Q: What is the starting design, and how does it sit on its target?

A: It is a nanobody against a JAB domain-containing protein. Every structure and binding change described here is a computational prediction, not an experimental observation.

Target: MEDMNNHALRDYPLEACGVILKDFTYEPCKNLSNYPKETFILDPAVFIKYDEQIWGIFHSHPGSDQPIPSQDDKVSAAFQEYKFLVGFNMKFFIYWMDEKVDALKFEPFEERHCIVNN

Starting nanobody: QVQLQESGGGLVQAGGSLRLSCAASGSSISEYYMGWYRQAPGKQRELVAHSNTDDGTTYADSVKGRFTISRDNAKNTVYLQMNSLKPEDTAVYYCNAWKGIRGFPSDAYWGQGTQVTVSS

Predicted structure:
């Protein structure tokens, strides 16, 4: 979490983003969006480089006291099998598509969420 | 849906210049983020330059000040002007086009690549 938080603080006021690998290391990425203060888009090459090694996706909500996923975050996650983390200033939420209820869930991030599903 | 064809690669002496072209067909490049990537033997493919739909550009630190990405929407073509070339710039250069929804590049298309070789 410190690596993601340091990235978020370094890139403030832009949205920081990166990938979390299945060994739970964080790989920071450039935000390639047209509007990096308001949204993020990962570099397409990251998906070639890491491929099946990606466990999850991180992005920041710069300056947020409660970095919960926005409606746009939820829409983008709806058809992905990744775990998603959003955070700022050491506050993190995890969100994912729960296929059992066909609904996106989110809650405060805890170490118990760090599970690789094969 | 989008086909990309790079051209303009070749052999050049250090300090020289090349201009790469990426001709697109199937859709207008005005709808896409466009980029140039390169891959040297035994290395990972890396971003060289990126052009968003709003005239924003991003460059890798190693090429900043030497390379320039540009577009001609009327010709549906993106360019990479490479100046002050160094042997370390030797690689296969790939053009790519992508759209994005929040978080993810979608509809990512890659060209076949063009070889650039810089001799010392």
């Amino acid at each position: 979490m410190e690596d993601m938080n340091n990235h978020a603080l370094r890139d403030y006021p832009l949205e920081a983003c990166g990938v979390i690998l299945k060994d739970f290391t964080y790989e920071p990425c450039k935000n390639l969006s047209n509007y990096p203060k308001e949204t993020f888009i990962l570099d397409p090459a990251v998906f070639i480089k890491y491929d099946e090694q990606i466990w999850g996706i991180f992005h920041s909500h710069p300056g947020s006291d409660q970095p919960i996923p926005s409606q746009d975050d939820k829409v983008s996650a709806a058809f992905q099998e990744y775990k998603f983390l959003v955070g700022f200033n050491m506050k993190f939420f995890i969100y994912w598509m729960d296929e059992k209820v066909d609904a996106l869930k989110f809650e405060p991030f805890e170490e118990r969420h760090c599970i690789v599903n094969n | 849906q989008v086909q990309l064809q790079e051209s303009g690669g070749g052999l050049v002496q250090a300090g020289g210049s090349l201009r790469l072209s990426c001709a697109a067909s199937g859709s207008s490049i005005s709808e896409y983020y466009m980029g140039w990537y390169r891959q040297a033997p035994g290395k990972q493919r890396e971003l060289v330059a990126h052009s968003n739909t709003d005239d924003g550009t991003t460059y890798a630190d190693s090429v900043k000040g030497r390379f320039t990405i540009s577009r001609d929407n009327a010709k549906n073509t993106v360019y990479l002007q490479m100046n002050s070339l160094k042997p370390e710039d030797t690689a296969v250069y790939y053009c790519n086009a992508w759209k994005g929804i929040r978080g993810f590049p979608s509809d990512a298309y890659w060209g076949q690549g063009t070889q650039v070789t810089v001799s010392s």

Residues are numbered sequentially along each chain, with no antibody scheme. The binder's CDR3 lies along target residues 38 to 47, with R102 reaching the target's acidic E15 and D73, and F104 among largely aromatic side chains. CDR1 and CDR2 meet target L32 to N34, while the framework touches target D43, A45, I48 and K49.

Q: What is your best estimate of how F104D in CDR3 affects binding?

A: It weakens it, by this estimate. F104 nestles among target F47, I57, Q80, Y82 and F84. Aspartate gives no reliable pose, probably because a small, charged group suits this mostly hydrophobic pocket poorly.

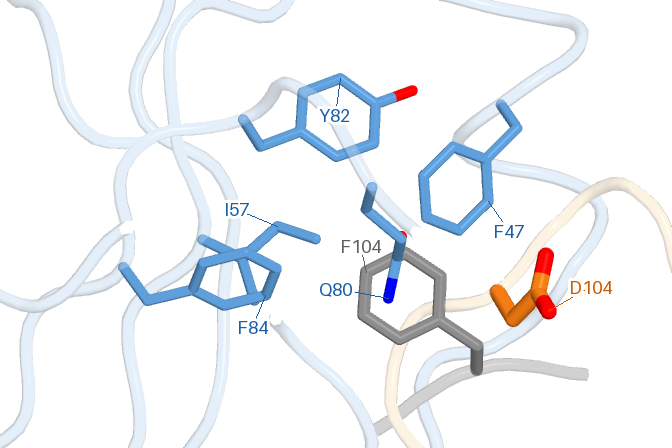
F104D beside target F47, I57, Q80, Y82 and F84, with the old side chain gray, the new one orange and target residues blue. Throughout, dashed lines are the polar contacts of just the one model drawn; only those that persist from model to model count as bonds in the text.

Q: Does W98F in CDR3 weaken the interaction?

A: No, it is predicted to tighten greatly. Phenylalanine keeps tryptophan's contacts with target L32 and P44 and adds I41. Binder H50 gains a hydrogen bond to the target's L32 backbone and binder P105 reaches target L42, though binder Y33 loses a hydrogen bond to target N34. The smaller ring may let the surfaces settle closer. This becomes the baseline, the best design so far, on which further mutations are made.

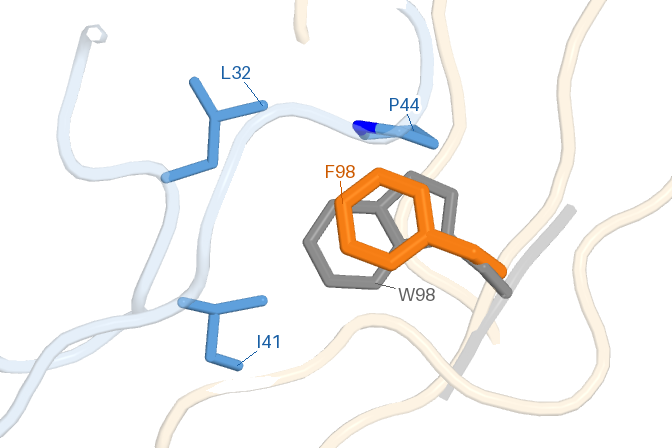
W98F with target L32, I41 and P44.

Q: Does G100L in CDR3 give better affinity than the baseline?

A: No, poorer predicted affinity. Leucine rests against target I41, which glycine only grazes, but binder Y33 loses its hold on target S33 and N34. New contacts with target K30 and F79 apparently cannot compensate. The baseline stays.

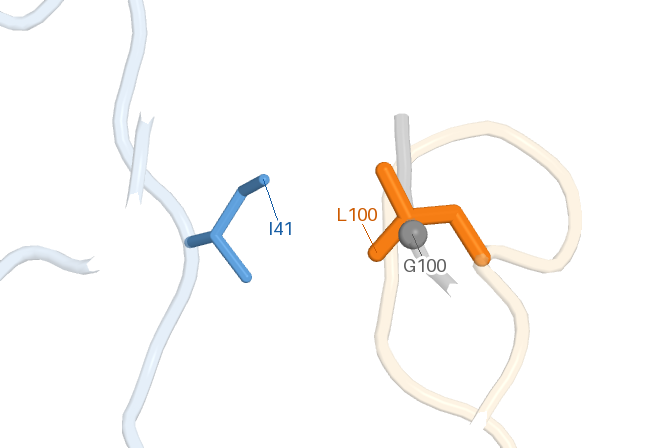
G100L with target I41.

Q: How would you rate N52D in CDR2?

A: Neutral, most likely, in the model. The similarly shaped aspartate lies against target N34 as asparagine does, and binder D54 gains a hydrogen bond to N34 without evident benefit. It is not kept.

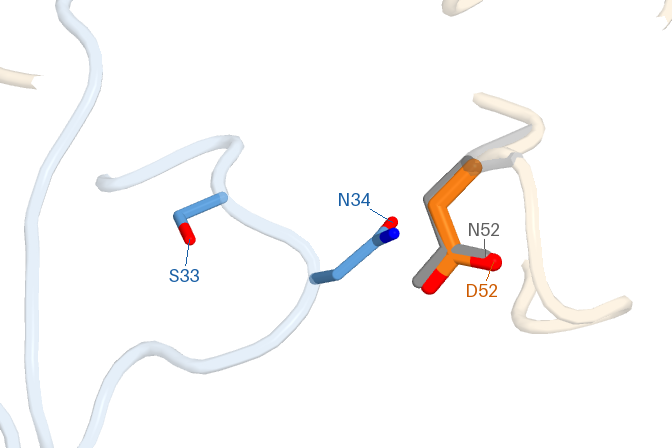
N52D with target S33 and N34.

Q: Does G103D in CDR3 leave binding better or worse?

A: Worse, as modelled. Glycine pairs its backbone with those of target F40 and L42. Aspartate keeps the L42 bond and gains one to target S76, but loses the F40 bond and brings negative charge near target D73. Binder R102 also loses its salt bridge to target E15. Crowding and repulsion are plausible causes, and glycine stays.

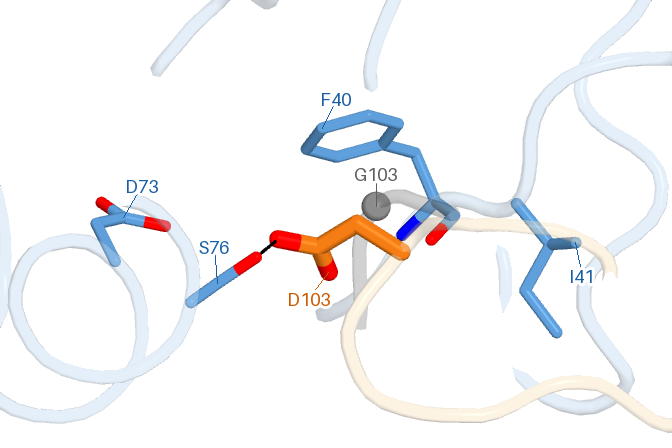
G103D with target F40, I41, D73 and S76.

Q: Does F98G hurt binding?

A: Yes, severely, according to the prediction. Removing the ring that spans target L32, I41 and P44 leaves no trustworthy pose. This hydrophobic patch seems to need filling, which phenylalanine does best of the residues tried, so it remains.

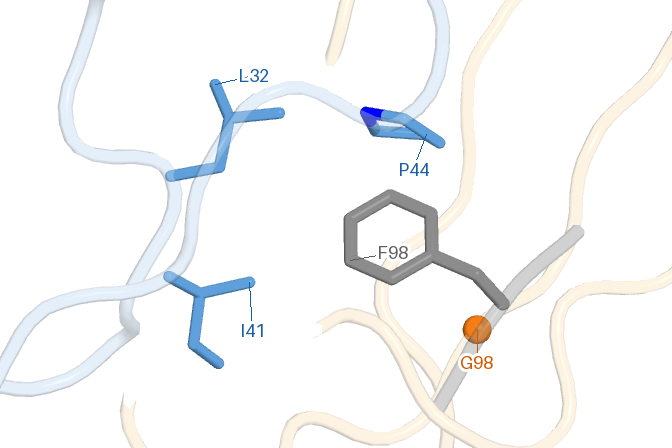
F98G with target L32, I41 and P44.

Q: Would you expect T58I in CDR2 to strengthen, weaken or preserve binding?

A: Strengthen it, by this estimate. Threonine has no lasting target contact, whereas isoleucine leans on target K30, presumably against the hydrocarbon part of the lysine. T58I joins the baseline.

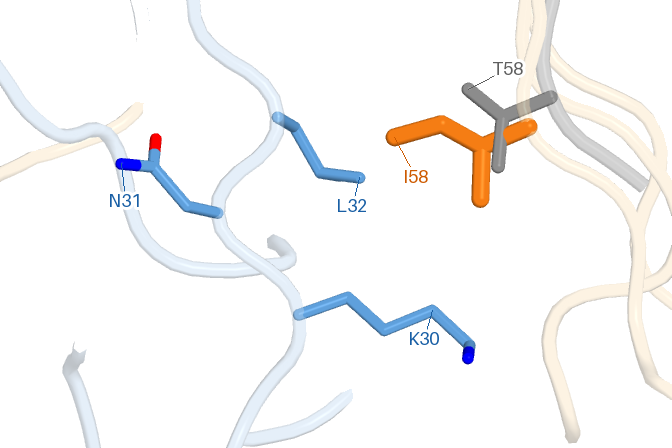
T58I with target K30, N31 and L32.

Q: Does G100V weaken the interaction?

A: Yes, the computed interaction is much weaker. Like leucine, valine turns glycine's faint touch on target I41 into packing, while binder Y33 lets go of target S33 and N34. Binder N52 and D54 gain hydrogen bonds to N34, but the shared loss suggests that bulk here displaces Y33. Glycine stays.

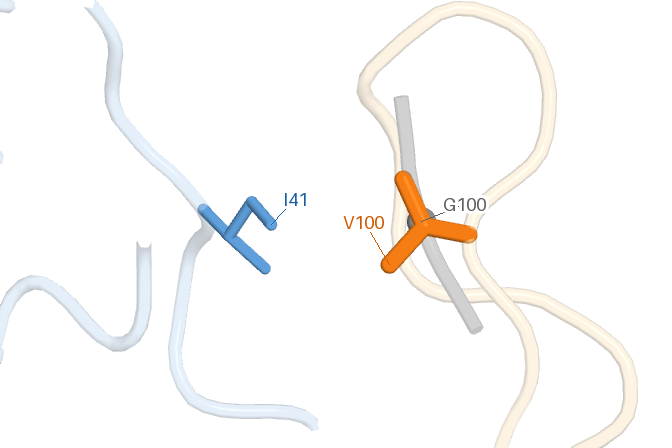
G100V with target I41.

Q: Does H50E in CDR2 improve on the baseline's affinity?

A: No, predicted affinity is far poorer. Glutamate still touches target L32 but lacks histidine's hydrogen bond to its backbone, as expected of a carboxylate with no hydrogen to donate. Binder T53 loses its backbone bond to target N34, and binder I58 leaves target K30. Other new bonds to N34 do not rescue the design, so histidine stays.

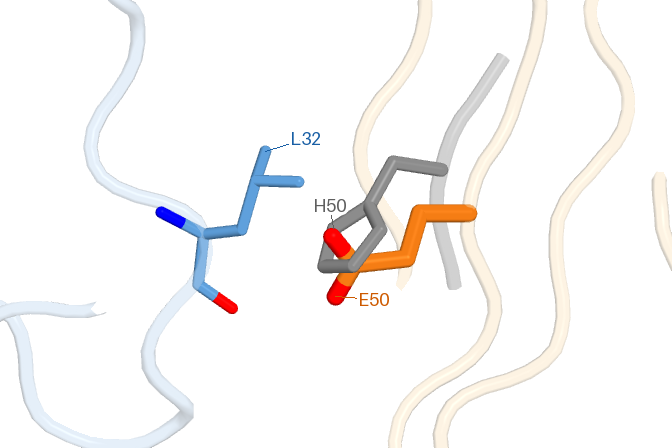
H50E with target L32.

Q: How do you rate A108V in CDR3?

A: Beneficial, most likely, going by the prediction. Alanine makes no consistent target contact, while valine reaches target P44, probably extending the hydrophobic cover of that proline. The baseline now includes A108V.

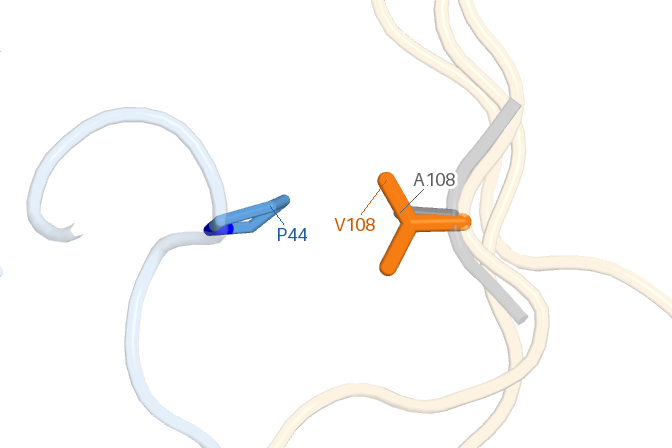
A108V with target P44.

Q: Is binding better or worse with N52Y?

A: Worse, in the model. Tyrosine lies against target N34 as asparagine does, but binder T53 loses its backbone bond to N34 and binder I58 slips off target K30. The large ring may push CDR2 out of place, and it is not kept.

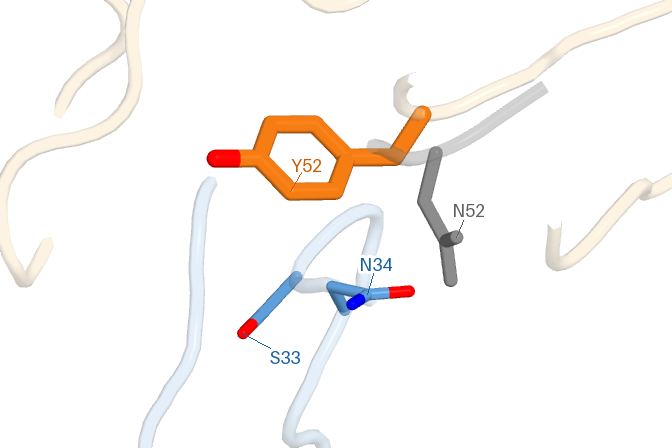
N52Y with target S33 and N34.

Q: Does Y59F in CDR2 hurt binding?

A: No, predicted binding is essentially unchanged. Either ring only brushes target K30, so the hydroxyl seems to contribute little. The baseline keeps tyrosine.

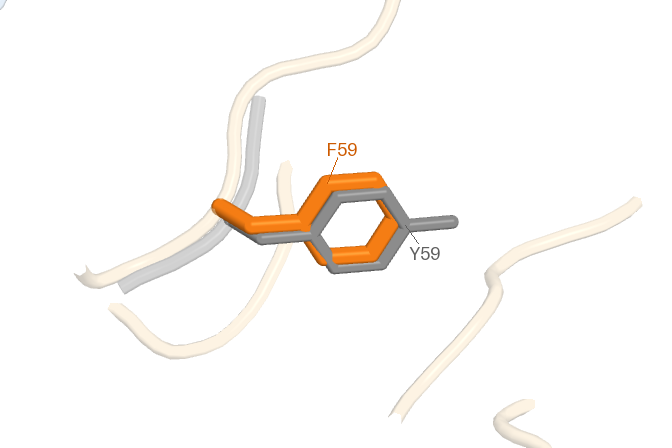
Y59F, with no target residue close enough to be drawn.

Q: What is your estimate for Y33N in CDR1?

A: It weakens binding, by this estimate. Tyrosine contacts target S33, N34 and I41 and hydrogen-bonds to the N34 backbone, whereas asparagine scarcely reaches N34. Binder H50, T53 and I58 lose contacts too, suggesting that the ring steadies this whole side of the interface. Tyrosine stays.

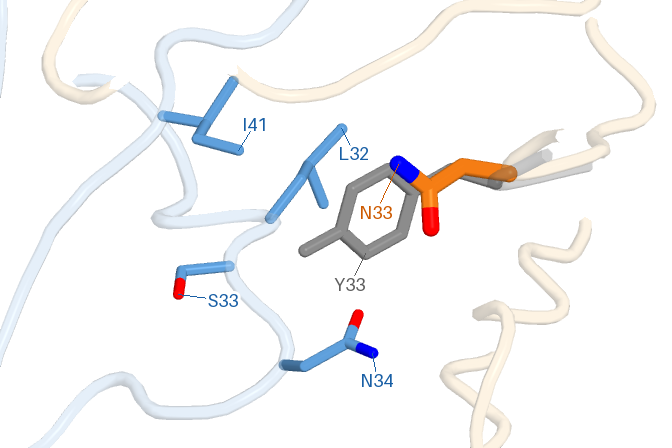
Y33N with target L32, S33, N34 and I41.

Q: Does T53L in CDR2 weaken the interaction?

A: No, the modelled interaction is essentially unaffected. Leucine trades threonine's side-chain hydrogen bond to target N34 for packing, the backbone bond survives, and binder D54 gains a bond to N34. These changes may cancel out, and the baseline stands.

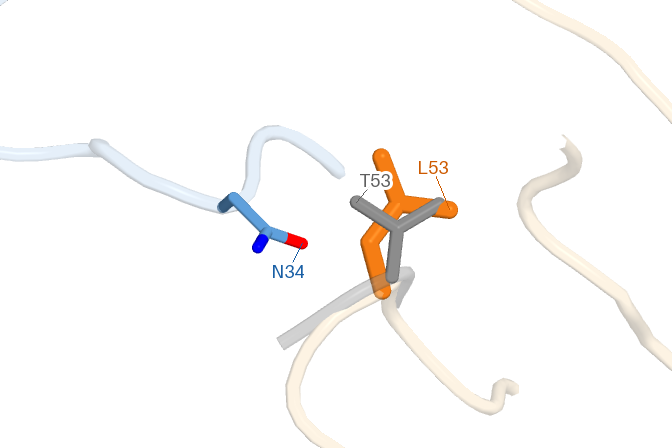
T53L with target N34.

Q: Does F104Y give better affinity than the baseline?

A: No, poorer computed affinity. Tyrosine keeps target F47, Q80 and Y82 but loses I57 and F84. Binder R102 also loses its backbone bond to target S76, and binder P105 its contact with target I41. As with aspartate, a polar group seems unwelcome in this pocket, so phenylalanine remains.

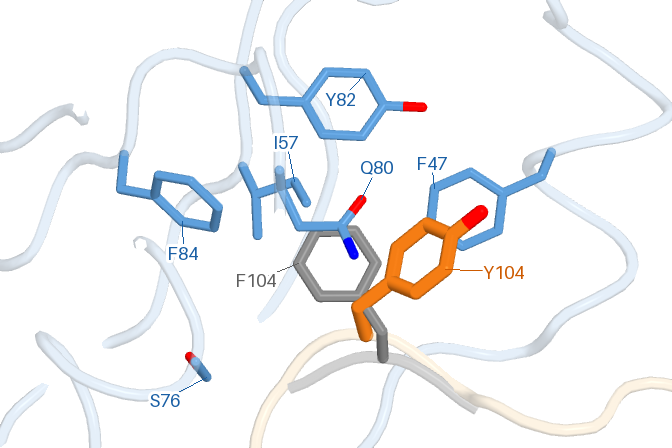
F104Y with target F47, I57, S76, Q80, Y82 and F84.

Q: How would you rate N96L in CDR3?

A: Most likely neutral, as predicted. Leucine sits against target P44, which asparagine hardly meets, but binder W110 loses contact with target A45. That may be an even trade, and it is not carried forward.

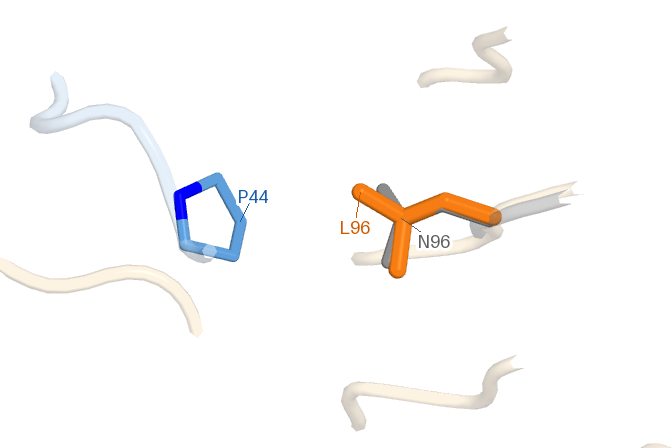
N96L with target P44.

Q: Does N52G leave binding better or worse?

A: Neither; predicted binding looks about equal. Glycine nearly gives up asparagine's contact with target N34, while binder D54 moves against it. Position 52 appears to tolerate small residues, though not bulky tyrosine. The baseline is unchanged.

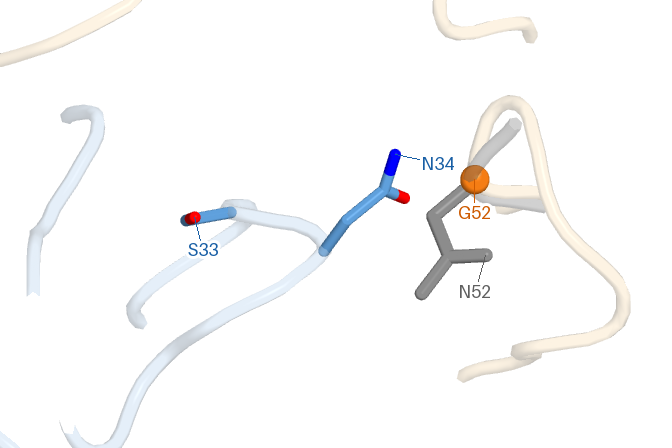
N52G with target S33 and N34.

Q: Does Y59D hurt binding?

A: No, computed binding is about the same. Tyrosine's glancing contact with target K30 disappears, and aspartate forms no stable salt bridge with that lysine. This position appears peripheral, and tyrosine stays.

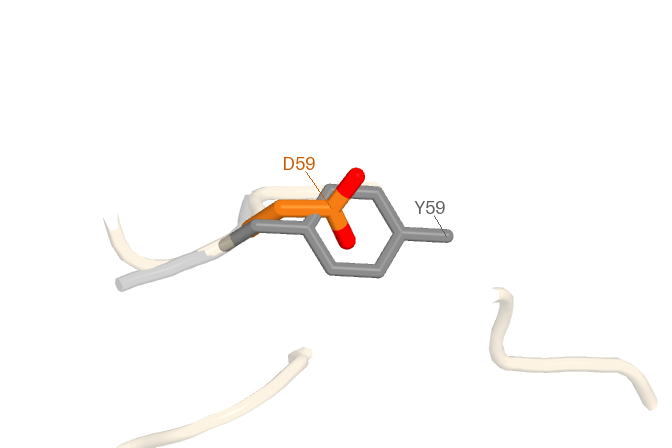
Y59D, with no target residue near enough to be shown.

Q: Would you expect P105N in CDR3 to strengthen, weaken or preserve binding?

A: Weaken it, by this estimate. Proline fits against target I41, L42, P44 and F47, and asparagine replaces all that with a hydrogen bond to the L42 backbone. Binder G103 loses its own bond to L42, and binder F98 leaves target L32, despite new contacts with target H61, D73 and Q80. Proline probably supplies both nonpolar surface and loop rigidity, and it is retained.

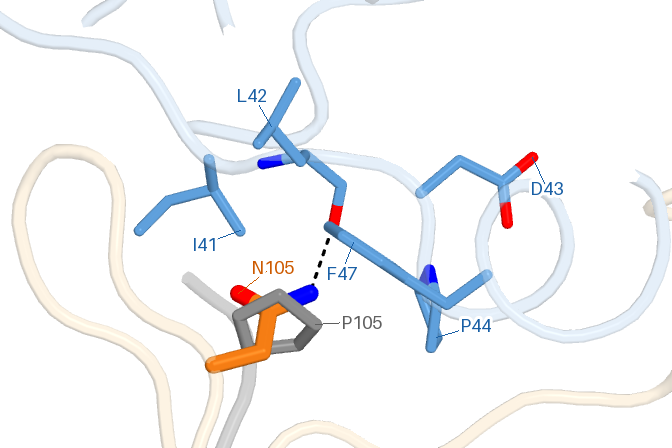
P105N with target I41, L42, D43, P44 and F47.

Q: Which design is best overall?

A: The one carrying W98F, T58I and A108V. It is predicted to bind far better than the start, and its interface is modelled with confidence.

Final nanobody: QVQLQESGGGLVQAGGSLRLSCAASGSSISEYYMGWYRQAPGKQRELVAHSNTDDGTIYADSVKGRFTISRDNAKNTVYLQMNSLKPEDTAVYYCNAFKGIRGFPSDVYWGQGTQVTVSS

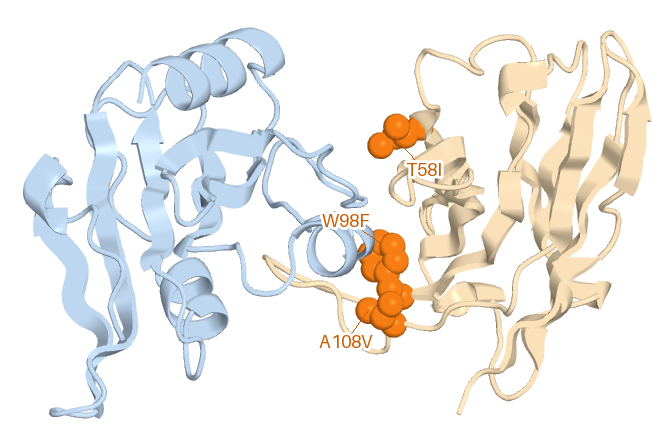
The final complex, with the target pale blue, the binder pale orange and side chains that differ from the start as orange spheres.

Q: What does this target want from a binder?

A: The predictions favor a close-fitting, hydrophobic CDR3: F104 in the pocket around target F47, I57 and F84, F98 across target L32, I41 and P44, and proline at 105. Glycine is favored at 100, where bulk seems disruptive, and at 103, whose backbone pairs with the target's. Binder R102 makes salt bridges to target E15 and D73, though no mutation tests it.

Beside target L32 to N34, the model prefers the binder's aromatic Y33 and hydrogen-bonding H50. Modest hydrophobic additions are favored at the edges, with binder I58 on target K30 and V108 on target P44. Binder positions 53, 59 and 96 tolerate the changes tried, as does 52 if it stays small.

The predictions argue against acidic residues at binder positions 50, 103 and 104, even an added hydroxyl at 104, stripping the rings from 33, 98 or 105, and gaining a contact at the cost of established ones nearby.